# Edits to a minibinder against a LIM domain protein

The target was a LIM zinc-binding domain-containing protein from the leotiomyceta fungi, possibly represented here by a single domain.

Target sequence: MMSESSSSSGTANIIQTPGEQNESSPTFEVAKHYAPQGEWTLHRLVTCTGFLCHRCNKQKKAKLVATRHNQWDEVCCNGCYGELLSKGK

Starting minibinder, 82 residues: GGPSAAEEAFDFIMDELTNYVIFIELPLLAKKKGLSEKQTDEKRAELMREFYKMRKRYKKLKIFGEKSIFRGLMRILKRVVQ

The target site comprised a helical stretch from Asn78 to Ser86, the strand residues Leu42, Arg44 and Leu64, and the loop residues Tyr34, Ala35, Gln37 and Lys63. The binder faced it with helices 1 and 2. All structures and effects on binding were computational predictions, and none was measured. Each mutant was made from, and compared with, the best design so far, termed the template.

## Contacts with the target's strand and loop

I22Y replaced binder Ile22, which lay in helix 1 against target Leu64. The edit was predicted to impair binding severely. No reliable complex was obtained, possibly because the aromatic ring was too large for this spot.

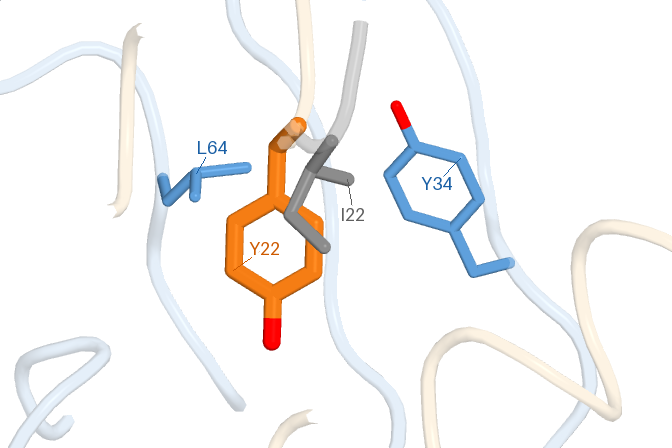
I22Y near target Tyr34 and Leu64, with the old side chain in gray, the new one in orange and target residues in blue. Throughout, dashed lines are the polar contacts of just the one model drawn; the description keeps to bonds found in a majority of the models.

A45E put an acid in binder helix 2, where Ala45 had touched target Gln37. The computed call was far worse. The binder could not be placed with confidence, suggesting that either the added length or the charge was unwelcome.

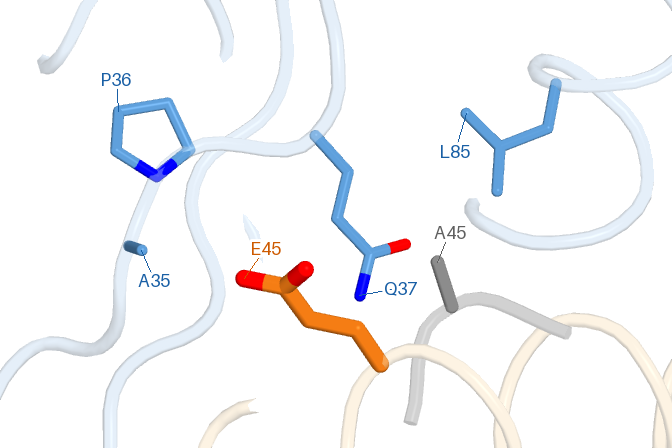
A45E with target Ala35, Pro36, Gln37 and Leu85.

A45R gave the same position beside target Gln37 a positive charge. This mutant was expected to be much less able to bind, and its placement was again uncertain. Since both charges fared badly, size was the likelier problem.

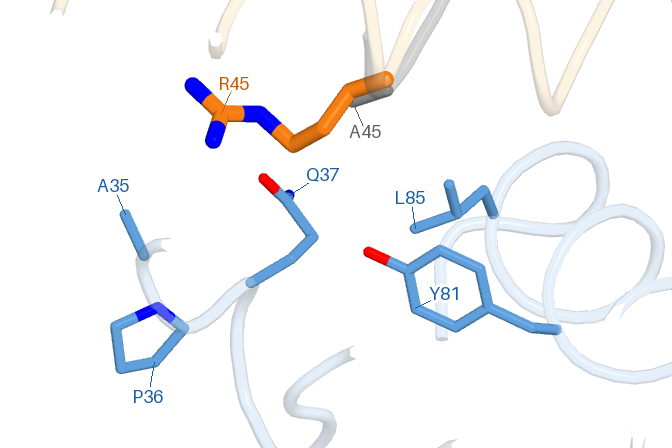
A45R with target Ala35, Pro36, Gln37, Tyr81 and Leu85.

## Polar contacts around target Asn78

R55P replaced Arg55 of binder helix 2, a hydrogen-bond partner of target Asn78. In the prediction, it greatly weakened binding. No dependable arrangement emerged; proline could not supply arginine's hydrogen bond and probably disturbed the helix as well.

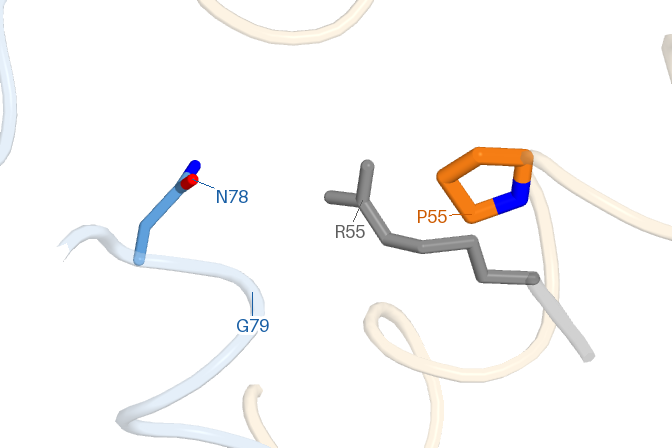
R55P with target Asn78 and Gly79.

D11N neutralized Asp11 of binder helix 1, which only grazed target Lys60. Predicted binding was far worse. Asn11 held no lasting target contact, and binder Asp15 lost its hydrogen bond to target Asn78. Attraction between the acid and the lysine may have helped position this part of the helix.

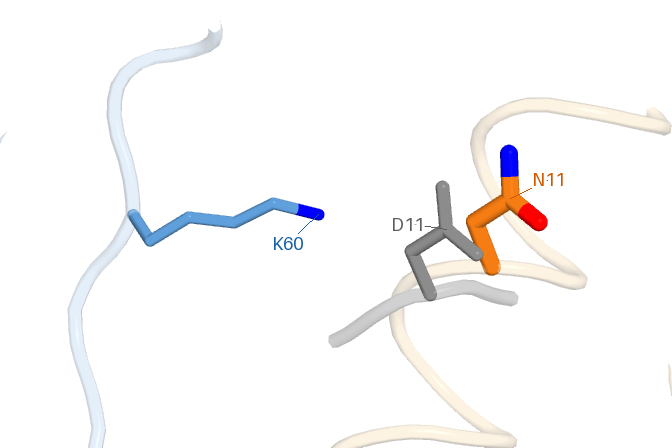
D11N with target Lys60.

D15Q altered binder Asp15 itself, the helix 1 partner of target Asn78. The mutant was modelled as less able to bind. Gln15 instead hydrogen-bonded to the backbone of target Lys61 and touched Ala62, which apparently did not compensate for the original bond or charge.

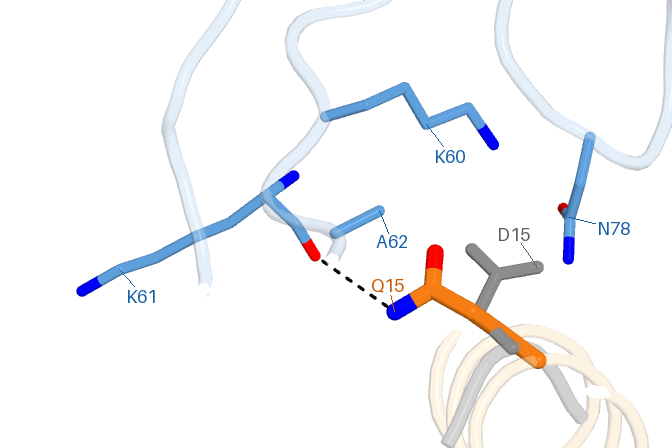
D15Q with target Lys60, Lys61, Ala62 and Asn78.

## Hydrophobic positions in binder helix 1

I22L exchanged binder Ile22, next to target Leu64, for its isomer. The edit sharply reduced predicted binding and left the complex poorly defined. Together with I22Y, this suggested that isoleucine's particular shape mattered more than hydrophobicity alone.

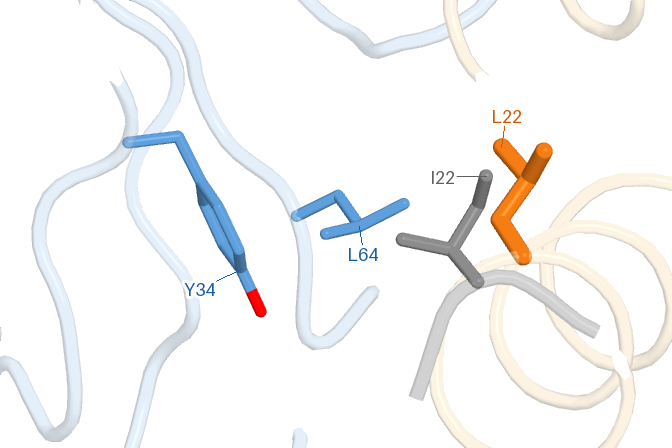
I22L with target Tyr34 and Leu64.

I13L made the same exchange at binder Ile13, which had no persistent contact with the target. The computed call was better, and this mutant became the template. Leu13 did not engage the target either, so contacts did not explain the gain; a better fit within the binder was one possibility.

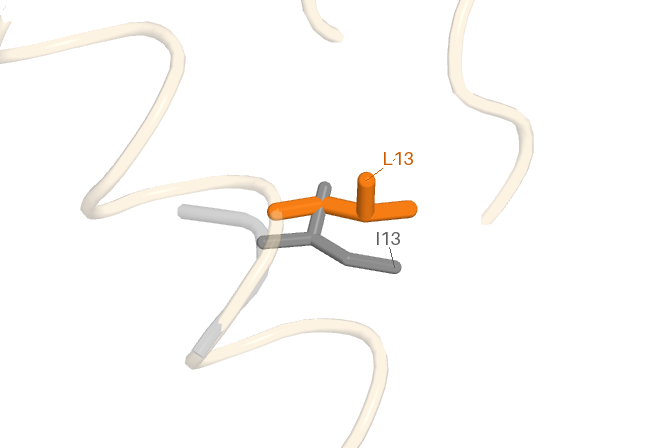
I13L, with no target residue close enough to be drawn.

## The interface along binder helix 2

K53Q removed the charge of binder Lys53, which lightly brushed target Ser86. The mutant was expected to bind about as well as the template and was not kept. Gln53 made the same marginal contact, implying that the charge contributed little.

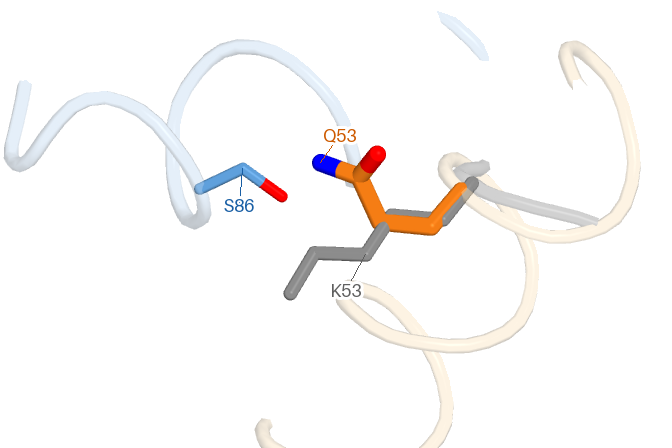
K53Q with target Ser86.

D41V placed a branched, nonpolar side chain where binder Asp41 had met target Ala35. It was predicted to damage binding heavily, and no trustworthy complex resulted. Valine's poor suitability for helices or the loss of the acid could have been responsible.

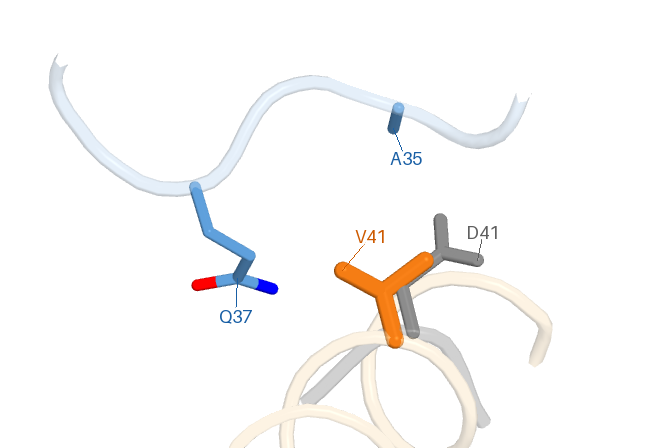
D41V with target Ala35 and Gln37.

M48F introduced a ring at binder Met48, which rested against target Asn78 and Tyr81. Computed binding was better, and the edit joined I13L in the template. Phe48 retained both contacts and also reached target Leu42 and Leu64. The ring probably filled the hydrophobic space between the target's helix and strands more completely.

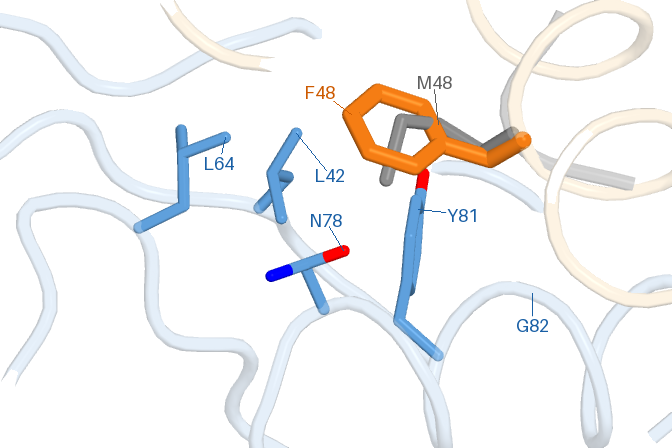
M48F with target Leu42, Leu64, Asn78, Tyr81 and Gly82.

F48Y added a hydroxyl to that ring, amid target Leu42, Leu64, Asn78 and Tyr81. The mutant was predicted to be far less able to bind, and its position on the target was unresolved. A site that accepted methionine and phenylalanine may have lacked the room or a hydrogen-bond partner for a polar tip.

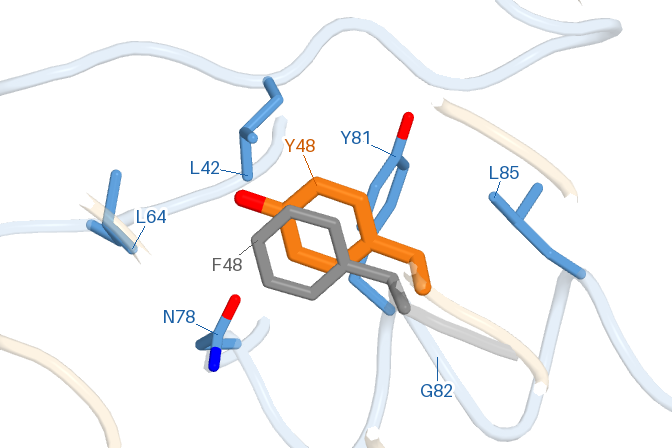
F48Y with target Leu42, Leu64, Asn78, Tyr81, Gly82 and Leu85.

A45T modestly enlarged binder Ala45, the neighbor of target Gln37. The edit strongly impaired modelled binding. This was despite Thr45 hydrogen-bonding to target Gln37 and touching Leu85, and binder Asn19 gaining contact with target Leu64. The added contacts did not explain the loss, although every replacement tried was consistent with a space suited to something as small as alanine.

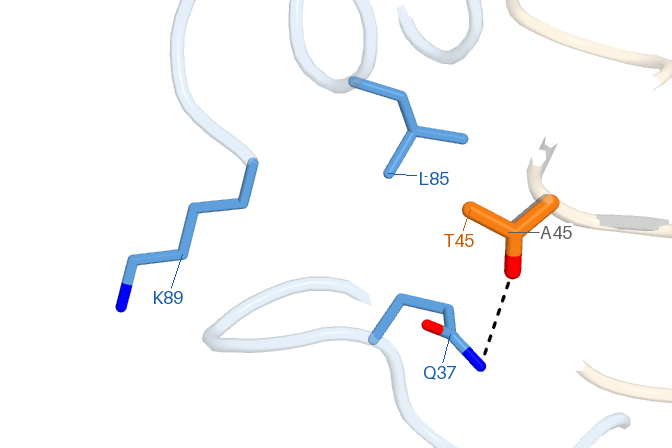
A45T with target Gln37, Leu85 and Lys89.

## Positions in and around the two contact faces

M14Y put an aromatic residue at Met14 of binder helix 1, which made no sustained target contact. The computed call was worse. Tyr14 also stayed out of the interface, so any cause was presumably indirect, such as crowding within the binder.

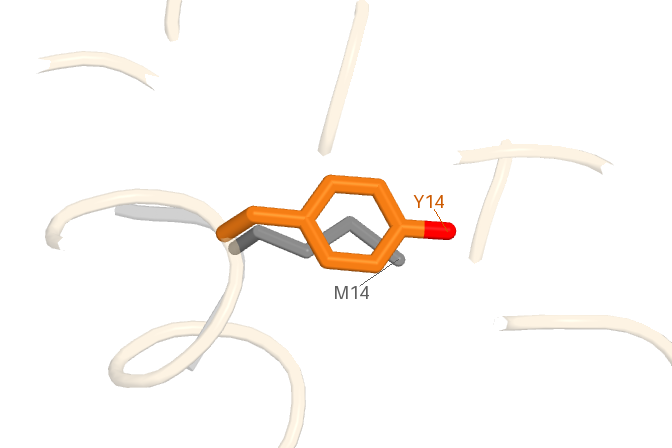
M14Y, with no target residue near enough to show.

R49L shortened and neutralized Arg49 of binder helix 2, which lay along target Leu85 and Ser86. The mutant was expected to bind much more weakly. Leu49 touched the same residues, leaving the loss unexplained by contacts. Arginine's reach or charge may have suited this end of the target helix.

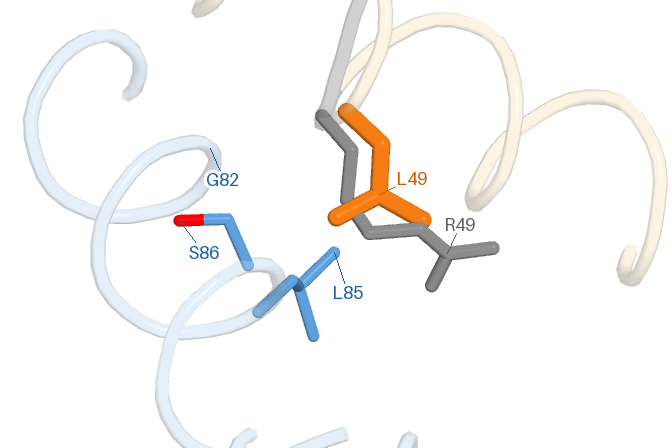
R49L with target Gly82, Leu85 and Ser86.

K53L made binder position 53 hydrophobic; in this template, Lys53 had no regular contact with the target. The edit had essentially no effect on predicted binding and was not carried forward. Leu53 likewise stayed clear, which, with K53Q, pointed to a tolerant peripheral position.

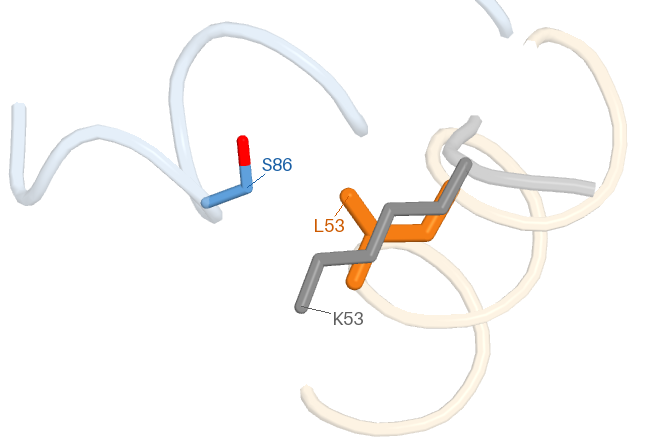
K53L with target Ser86.

F23L removed the ring of Phe23 in binder helix 1, which contacted target Arg44, Lys63 and Leu64. The computed call was no real difference, and the template kept phenylalanine. Leu23 met the same residues, suggesting that aromaticity was dispensable. Elsewhere, binder Asp15 traded its hydrogen bond to target Asn78 for a salt bridge with target Lys60. Binder Asn19 touched target Leu64 and hydrogen-bonded to its backbone, while binder Phe48 lost contact with that leucine. These shifts may have offset one another.

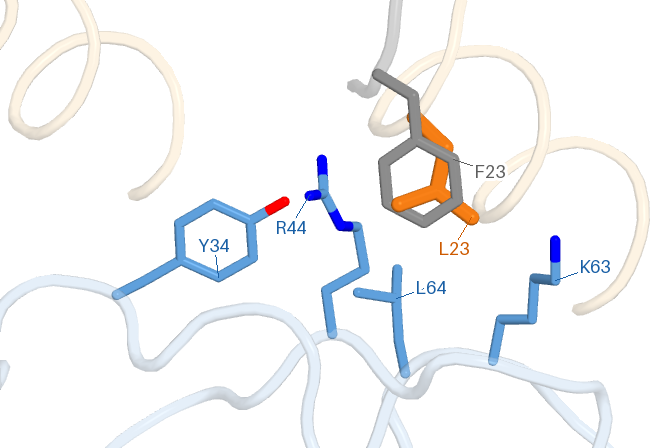
F23L with target Tyr34, Arg44, Lys63 and Leu64.

## The interface as a whole

The best design was I13L/M48F. Its predicted binding was far better than that of the starting design, and its interface was modelled with confidence.

Final sequence: GGPSAAEEAFDFLMDELTNYVIFIELPLLAKKKGLSEKQTDEKRAELFREFYKMRKRYKKLKIFGEKSIFRGLMRILKRVVQ

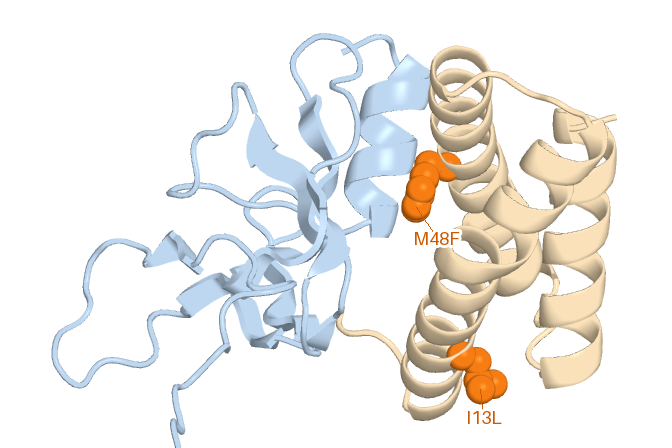
The final complex, with the target in pale blue, the binder in pale orange and the I13L/M48F side chains as orange spheres.

The predictions favored a large, nonpolar ring at binder position 48, spanning target Leu42, Leu64, Asn78 and Tyr81. Along the same binder helix, they favored Asp41 against target Ala35, a small Ala45 against Gln37, a long, basic Arg49 against Leu85 and Ser86, and Arg55, compared only with proline, bonded to Asn78. Binder Arg44 met target Tyr34, and binder Tyr52 covered target Gly82 and Glu83, but neither was varied.

In binder helix 1, the predictions preferred aspartates at 11 and 15, the latter bonded to target Asn78. They also preferred isoleucine at 22, although it was not among the final design's steady contacts. Position 23 accepted either phenylalanine or leucine against target Arg44, Lys63 and Leu64. Away from the main contacts, leucine was favored at binder position 13 and methionine at 14, while 53 in helix 2 was permissive.

The binder changes to avoid, according to the predictions, were extra bulk at 45 or 14, a hydroxyl on the ring at 48, a different shape at 22, and the uncharged replacements tried at 11, 15, 41, 49 and 55. Added contacts alone did not ensure stronger predicted binding.